# Shaping a nanobody against a HicB family protein

A tryptophan sits on a helix of this target, with a glutamate and a leucine for neighbours and a set of strands and loops alongside. The target comes from Lachnospira and is a predicted nuclease of the RNase H fold, in the HicB family; the sequence here may be one domain of it. Our binder is a 124-residue nanobody.

Target sequence: MKSVDYYNDLPYKVRIIPNKTKDTFTVAYPELPEVISEGKTIEEALNKAKKAKYEWLSLAVKNGTKIVEPD

Starting nanobody: QVKLEESGGGLVQAGGSLRLSCAASERTVSDHNMAWFRQAPGAEREFVAVILPGGGITYYADSVKGRFTISRDNAKVTVYLQMNNLKREDTAVYFCAVSKLSFIPRKPVQYDYWGQGTQVTVSS

Here is the predicted structure of the unmutated complex.
Amino acid sequence: MKSVDYYNDLPYKVRIIPNKTKDTFTVAYPELPEVISEGKTIEEALNKAKKAKYEWLSLAVKNGTKIVEPD
Amino acid sequence: QVKLEESGGGLVQAGGSLRLSCAASERTVSDHNMAWFRQAPGAEREFVAVILPGGGITYYADSVKGRFTISRDNAKVTVYLQMNNLKREDTAVYFCAVSKLSFIPRKPVQYDYWGQGTQVTVSS
């Protein structure tokens, strides 16, 4: 099993979606569908998403869960 | 110790509506994911919906999309489930749950705290 740092450094695609109703931004990783975050600014949403990505990857490596790699 | 208390269950005719509530005993729950699961007799607990701490991100099981709405009131440390157009298949004990994970938790094992459950019965 590859390390968490190996996966964390892979170039996963990032999607930034404005939520006009709430004046917020959603950041998602399409290839890691459980990792999605929201912030009042793009920077805040991205920082939250990076933290959530690392946490998800850490648990996936620990538990032997299959981790999709980006193309 | 976080305690979760569900309310609002009951008997309702098919096509009807119910609103479930779940209040948490600890303020810190406002920083965590809150969710609803359900369990029919003889079945395993099934994910229904989750709402992230900011309240802007929700995720629903396919079987309830468009009919159920999850929401939260962080001042009251309470999560709600508005259930519309109820079907017989929605009959179950509904459980409130809380997860400290930063990503969307959809499996029961990913949840740290559970309520006792509230019965929802949908009659024909």

Every structure and every effect on binding described here comes from computation, not experiment. Numbering runs sequentially along each chain, with no antibody numbering scheme.

At the start, the binder's CDR2 loop lies against target strand residues Ile36 to Glu38, while its CDR3 reaches the helix around target Trp56 and the loop residue Glu34. Each step makes substitutions in the working design, meaning the best nanobody so far, and is compared with it.

Step 1. Problem: Binder Ser102, in CDR3, rests against target Ala52 and hydrogen-bonds to target Glu55 through both backbone and side chain. Does Ser102Arg leave the predicted affinity intact? Solution: No, predicted affinity actually increases by a large margin. Arginine keeps the backbone bond, forms a salt bridge with Glu55 and extends the packing to target Lys51. Its length and positive charge probably both suit this stretch of helix. The variant becomes the working design.

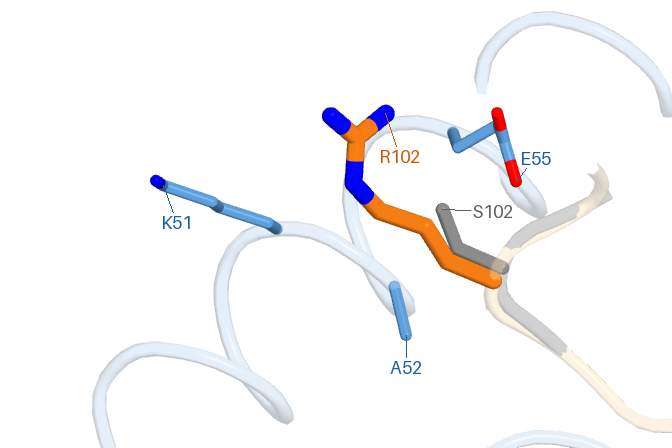
Ser102Arg beside target Lys51, Ala52 and Glu55, with the old side chain gray, the new one orange and target residues blue. Only one of the repeated predictions is pictured each time, with dashes for its possible hydrogen bonds; the text goes by what most predictions agree on, which may be fewer bonds.

Step 2. Problem: In CDR3, binder Leu101 grazes target Glu55 and Leu59, and binder Arg106 forms a salt bridge with target Glu34. What happens to predicted binding if we go with Leu101Arg and Arg106Leu? Solution: It gets weaker, and the pair is dropped. Arg101 pairs with Glu55 and lies against Leu59, while Leu106 hardly reaches Glu34. One salt bridge is traded for another, and this step cannot separate the two effects.

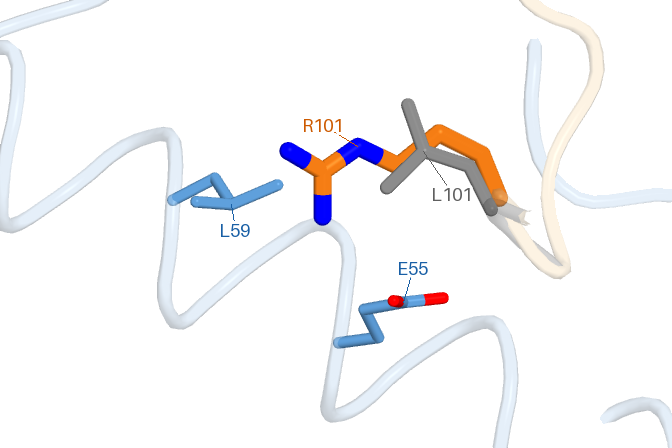
Leu101Arg with target Glu55 and Leu59.

Step 3. Problem: Binder Gly56, in CDR2, makes a backbone hydrogen bond to target Glu38. Claim: the Gly56Ser variant and the working design are predicted to bind about equally. True or false? Solution: True. Serine hydrogen-bonds to target Asn19, Lys22 and Glu38, but binder Ile57 loses its contact with Glu38. Exposed polar groups already bond with water, which may explain why new partners bring so little. The working design stays.

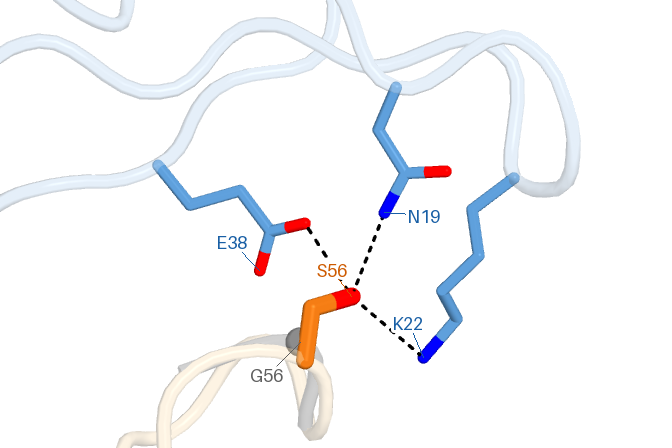
Gly56Ser with target Asn19, Lys22 and Glu38.

Step 4. Problem: Binder Gln110, in CDR3, has no lasting contact with the target. Does Gln110Phe preserve the predicted affinity? Solution: No, predicted affinity drops. The ring just brushes target Leu59, and binder Leu101 settles against target Glu55 and Leu59. These added contacts do not explain the loss. We keep glutamine.

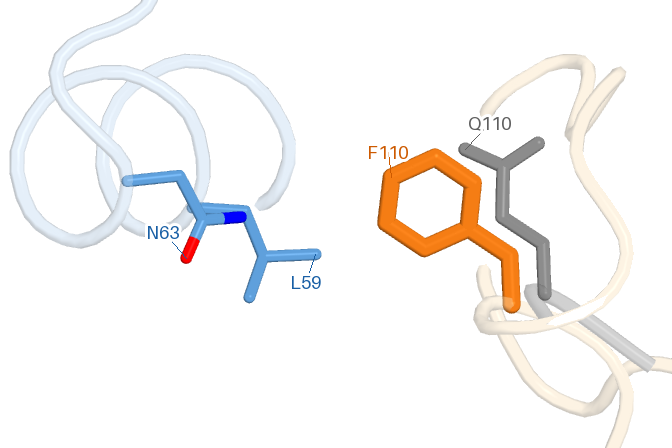
Gln110Phe with target Leu59 and Asn63.

Step 5. Problem: Binder Phe103, in CDR3, nestles among target Glu34, Glu55, Trp56 and Leu59. What happens to modelled binding with Phe103Leu? Solution: It gets much weaker, and the nanobody can no longer be placed on the target with confidence. Leucine is still hydrophobic, but it probably cannot fill the space beside Trp56 as a broad, flat ring does. Phenylalanine stays.

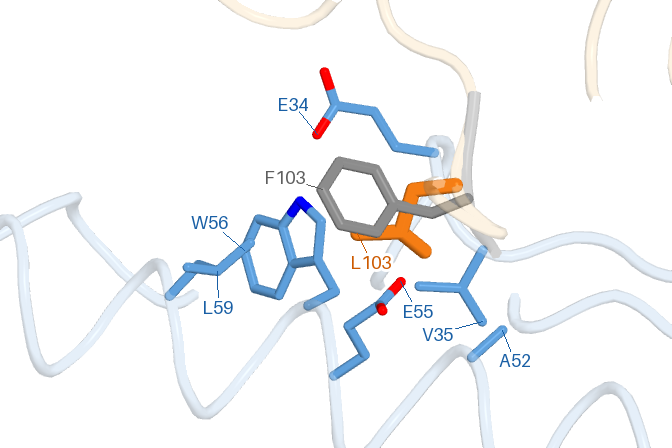
Phe103Leu, laid onto the earlier design's pose, with target Glu34, Glu55, Trp56 and Leu59.

Step 6. Problem: Binder Gly56 still meets target Glu38 through its backbone. Claim: the Gly56Asn variant matches the working design in predicted binding. True or false? Solution: True, they are about equal. Asparagine lies against target Lys22 and Glu38 and hydrogen-bonds to the latter, while binder Ile57 loses touch with target Ser37 and Glu38. As with serine, gains and losses seem to cancel, so nothing is carried forward.

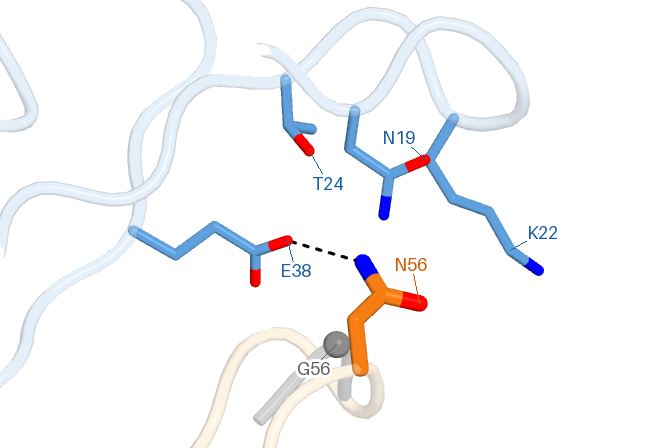
Gly56Asn with target Asn19, Lys22, Thr24 and Glu38.

Step 7. Problem: Binder Gly56 has its backbone bond to target Glu38, and binder Arg106 its salt bridge to target Glu34. Do Gly56Ser and Arg106Tyr together leave the predicted affinity intact? Solution: No, predicted affinity actually increases. Ser56 hydrogen-bonds to target Lys22 and Glu38, and Tyr106 lies against Glu34, although binder Ile57 slips off target Ser37 and Glu38. Serine alone made little difference, which points to the tyrosine or the combination; a ring may cover Glu34 more usefully than a flexible charge. Both substitutions enter the working design.

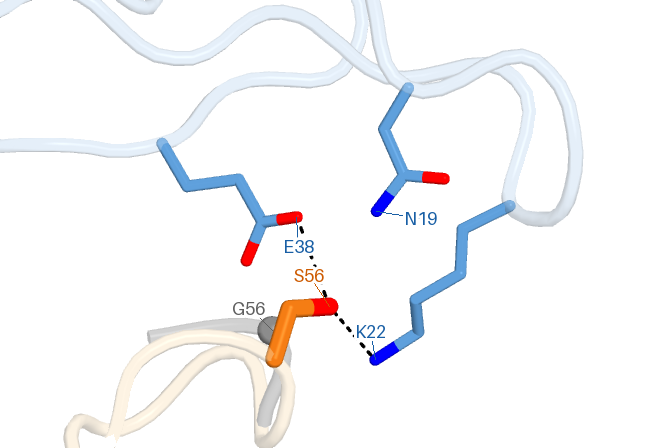
Gly56Ser with target Asn19, Lys22 and Glu38.

Step 8. Problem: Binder Ile57, in CDR2, leans on target Ile36. What happens to predicted binding if we go with Ile57Phe? Solution: It gets far weaker. Phenylalanine keeps the Ile36 contact and adds a backbone bond to target Glu38, but binder Ile104 loses its packing against target Glu34. The larger ring may disturb how both loops sit on the strand. Isoleucine stays.

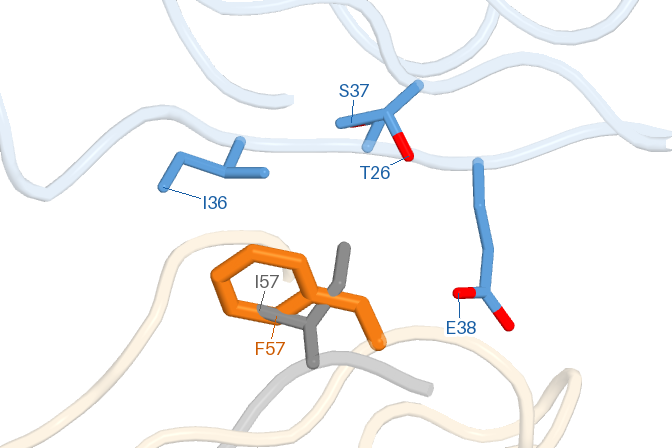
Ile57Phe with target Thr26, Ile36, Ser37 and Glu38.

Step 9. Problem: Binder Leu101 only skims target Glu55 and Leu59. Claim: Leu101Arg on its own is predicted to bind about as well as the working design. True or false? Solution: False; the variant is predicted to bind worse. Arg101 gains a salt bridge to Glu55 and packs against Leu59, but binder Arg102 loses its own bridge to Glu55, and binder Phe103 loses contact with target Glu34. A second positive charge here may be more disruptive than useful. We keep leucine.

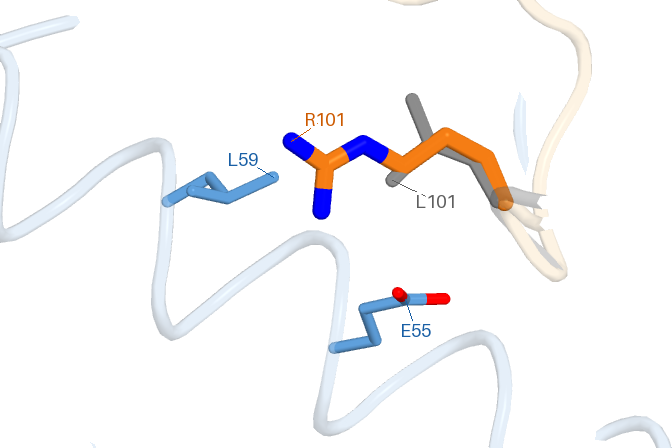
Leu101Arg with target Glu55 and Leu59.

Step 10. Problem: Binder Tyr59, in CDR2, lightly touches target Ile36, while binder Gln110 makes no steady contact. Does predicted affinity hold with Tyr59Phe and Gln110Phe? Solution: No, it drops sharply, and neither is kept. Phe59 packs against Ile36, Phe110 finds no steady partner, and binder Leu101 again presses on target Glu55 and Leu59. Gln110Phe has already been unfavorable alone, so the loss cannot be pinned on the missing tyrosine hydroxyl.

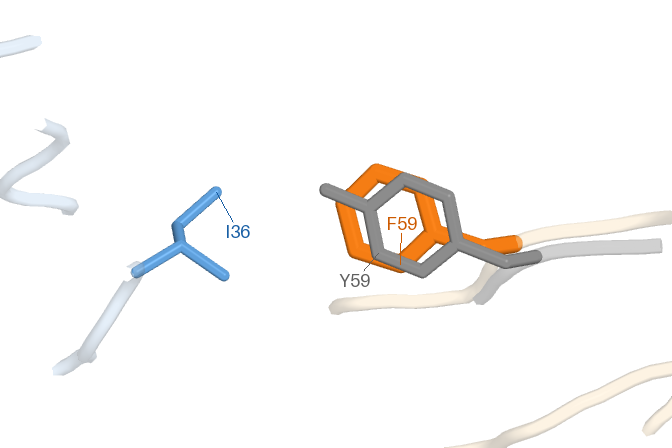
Tyr59Phe with target Ile36.

Step 11. Problem: Binder Val29, in CDR1, has no steady hold on the target, and binder Leu101 grazes target Glu55 and Leu59. What happens to computed binding with Val29Ala and Leu101Arg? Solution: It gets weaker, so both are discarded. Ala29 stays out of the interface, Arg101 again engages Glu55 and Leu59, and binder Ser56 gains packing with target Lys22. This resembles Leu101Arg alone, but binder Arg102 loses no salt bridge this time, so competition for Glu55 cannot be the whole explanation.

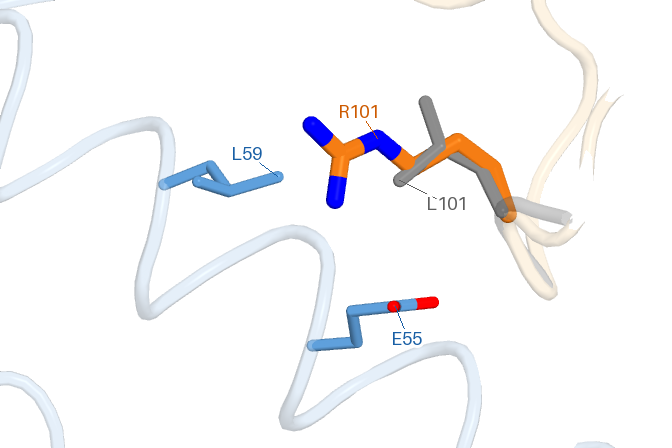
Leu101Arg with target Glu55 and Leu59.

Step 12. Problem: Binder Asp31, in CDR1, makes no persistent target contact. Claim: the Asp31Glu variant and the working design have about the same predicted affinity. True or false? Solution: True. Glutamate keeps the charge and adds one carbon, yet it finds no steady partner either, which probably explains the indifference. The working design is unchanged.

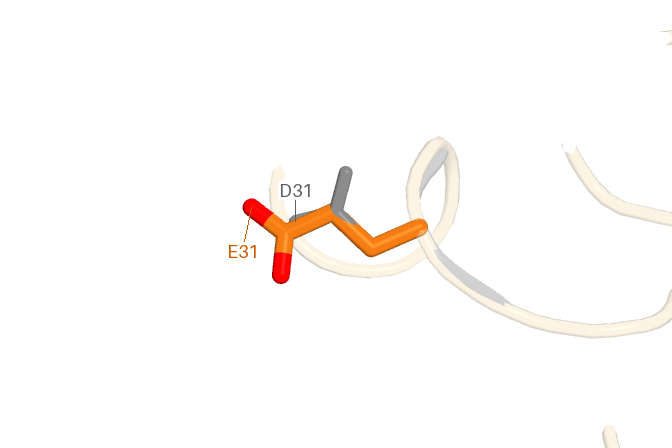
Asp31Glu, with no target residue close enough to be drawn.

Step 13. Problem: Binder Gln110 remains without a steady partner in the working design, which now carries Ser56 and Tyr106. Does Gln110Phe alone leave the predicted affinity intact here? Solution: No, predicted affinity drops steeply. The ring makes no lasting target contact, while binder Leu101 once more packs against target Glu55 and Leu59. That recurring shift suggests an indirect effect on the shape of CDR3, though the contacts do not establish a cause. Glutamine stays.

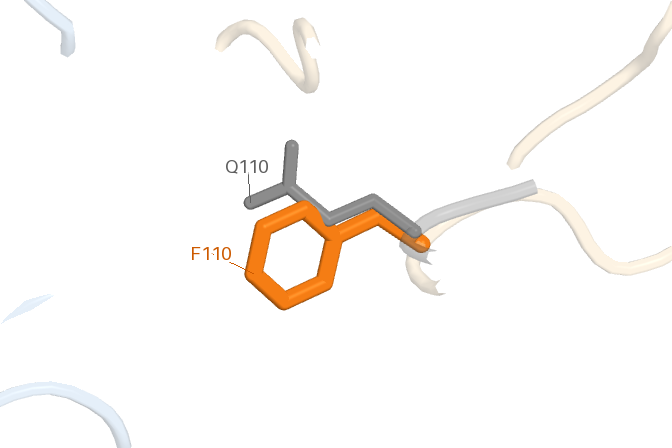
Gln110Phe, with no target residue close enough to be drawn.

Step 14. Problem: Binder Leu52, in CDR2, rests on target Ile36. What happens to predicted binding if we go with Leu52Gly? Solution: It improves. Glycine has no steady target contact, and binder Ile104 loses its packing against target Glu34. However, binder Ser56 gains a hydrogen bond to target Asn19 and a backbone bond to target Glu38, and binder Ile57 regains target Ser37. Less bulk or more backbone freedom probably lets CDR2 settle against the strands. This becomes the working design.

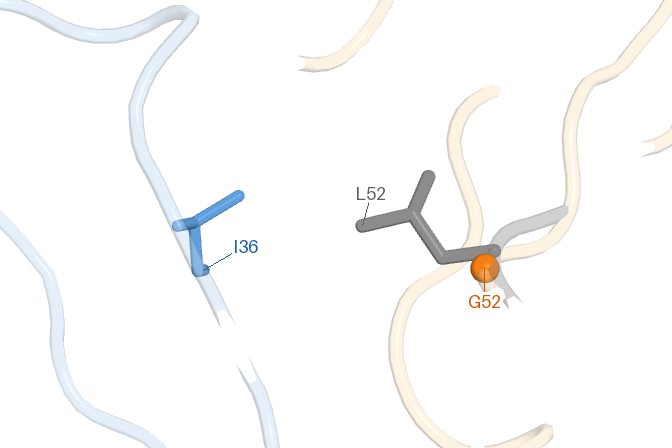
Leu52Gly with target Ile36.

Step 15. Problem: Binder Ser56 hydrogen-bonds to target Asn19, Lys22 and Glu38. Binder Arg102 lies along target Lys51, Ala52 and Glu55, with a backbone bond to Glu55 and its charge close to the like charge of Lys51. Claim: Ser56Thr with Arg102Ile leaves predicted binding about equal. True or false? Solution: False; the variant is predicted to bind far worse and is set aside. Ile102 keeps the same packing partners and backbone bond. Thr56 loses the Lys22 bond and the backbone bond to Glu38, and binder Phe103 loses target Val35. Both new side chains branch near the backbone and may constrain their loops, but neither is tested alone.

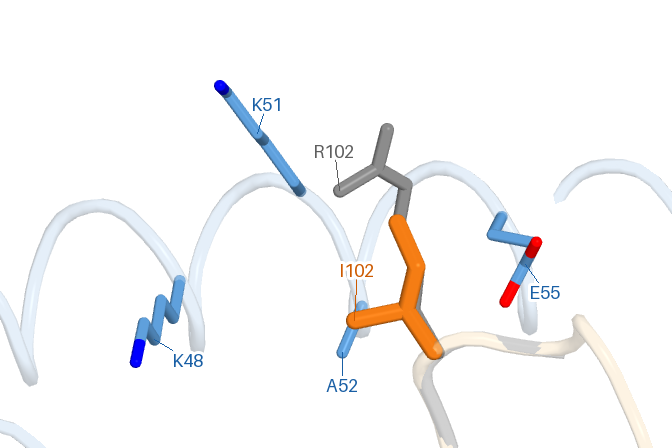
Arg102Ile with target Lys48, Lys51, Ala52 and Glu55.

Step 16. Problem: Binder Ser56 links target Asn19, Lys22 and Glu38, while binder Arg102 covers target Lys51, Ala52 and Glu55. Do Ser56Asn and Arg102Gly preserve the predicted affinity? Solution: No, it falls a long way, and neither is kept. Gly102 retains only the backbone bond to Glu55. Asn56 touches Lys22 and Glu38 but hydrogen-bonds only to Glu38, which binder Ile57 no longer touches. Lost helix packing is a plausible cause, though the thinner CDR2 network may contribute.

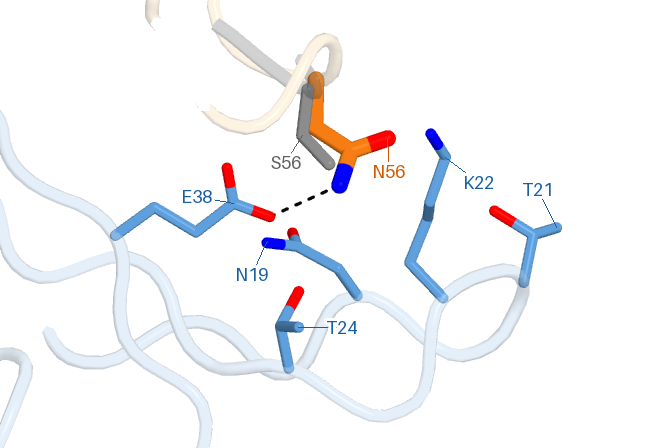
Ser56Asn with target Asn19, Lys22 and Glu38.

Step 17. Problem: Binder Phe103 sits among target Glu34, Val35, Glu55, Trp56 and Leu59. Binder Ile104 bonds backbone to backbone with Glu34 and rests on target Ile36. What happens to modelled binding with Phe103Tyr and Ile104Met? Solution: It gets much weaker, so both are rejected. Tyr103 keeps every partner except Val35, and Met104 keeps both of isoleucine's contacts. So small a change in contacts hardly explains the loss; a poorly accommodated hydroxyl or a more flexible methionine could be responsible.

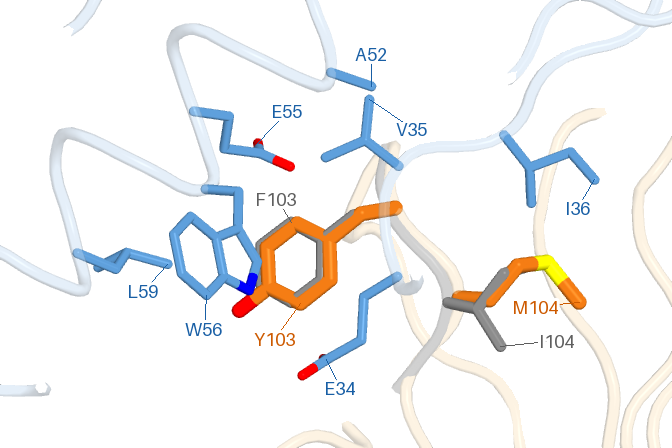
Phe103Tyr and Ile104Met with target Glu34, Val35, Ile36, Glu55, Trp56 and Leu59.

Step 18. Problem: Binder Arg102 runs along target Lys51, Ala52 and Glu55, and binder Phe103 occupies the space by target Val35, Trp56 and Leu59. Claim: a variant with Arg102Phe and Phe103Leu is predicted to bind about as well as the working design. True or false? Solution: False; predicted binding is far worse, and no reliable bound arrangement emerges. Phe103Leu did the same alone, so a ring one position earlier appears unable to compensate. The working design stays.

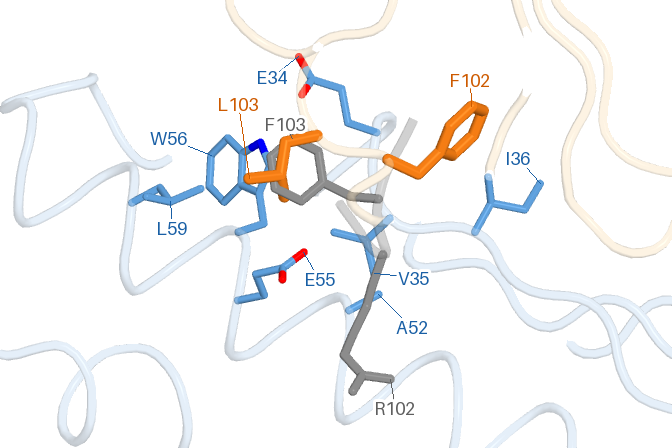
Arg102Phe and Phe103Leu, laid onto the earlier design's pose, with target Val35, Ala52, Glu55, Trp56 and Leu59.

The best design overall is the one from step 14, carrying Leu52Gly, Gly56Ser, Ser102Arg and Arg106Tyr. It is predicted to bind far better than the starting nanobody, and its interface is modelled with confidence.

Final nanobody: QVKLEESGGGLVQAGGSLRLSCAASERTVSDHNMAWFRQAPGAEREFVAVIGPGGSITYYADSVKGRFTISRDNAKVTVYLQMNNLKREDTAVYFCAVSKLRFIPYKPVQYDYWGQGTQVTVSS

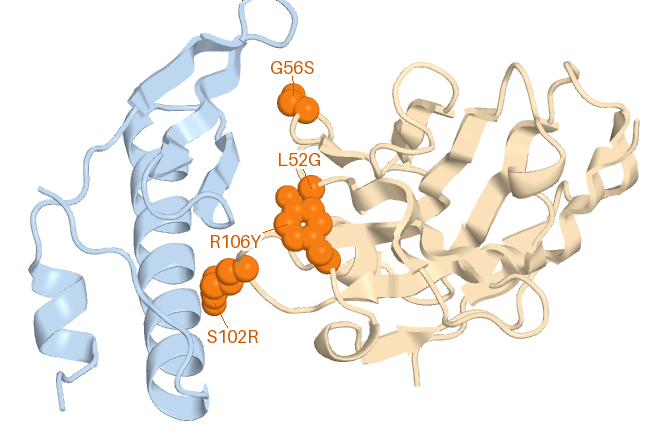
The final complex, with the target pale blue, the binder pale orange and the side chains that differ from the start as orange spheres.

So what does this target want? In CDR3, the predictions favor phenylalanine at binder position 103, against target Val35, Trp56 and Leu59, and a long arginine at 102, lying along the helix with its backbone bonded to target Glu55. Arginine's final contacts are packing and that backbone bond, so its early salt bridge may be only part of its value. Binder Ile104 joins the backbone of target Glu34 and covers target Ile36, while binder Tyr106, adopted together with Ser56, rests on Glu34.

In CDR2, the predictions favor compact residues: glycine at binder position 52, a small polar serine at 56 to reach target Asn19, Lys22 and Glu38, and isoleucine at 57 across target Thr26 and Ile36 to Glu38. The backbone of binder Gly55 adds a bond to target Lys22.

The predictions argue against leucine at binder position 103, arginine at 101, and phenylalanine at 57 or 110. They also caution against judging a substitution by its own new contacts, because on this surface a gain at one position often comes with a shift elsewhere in the loops.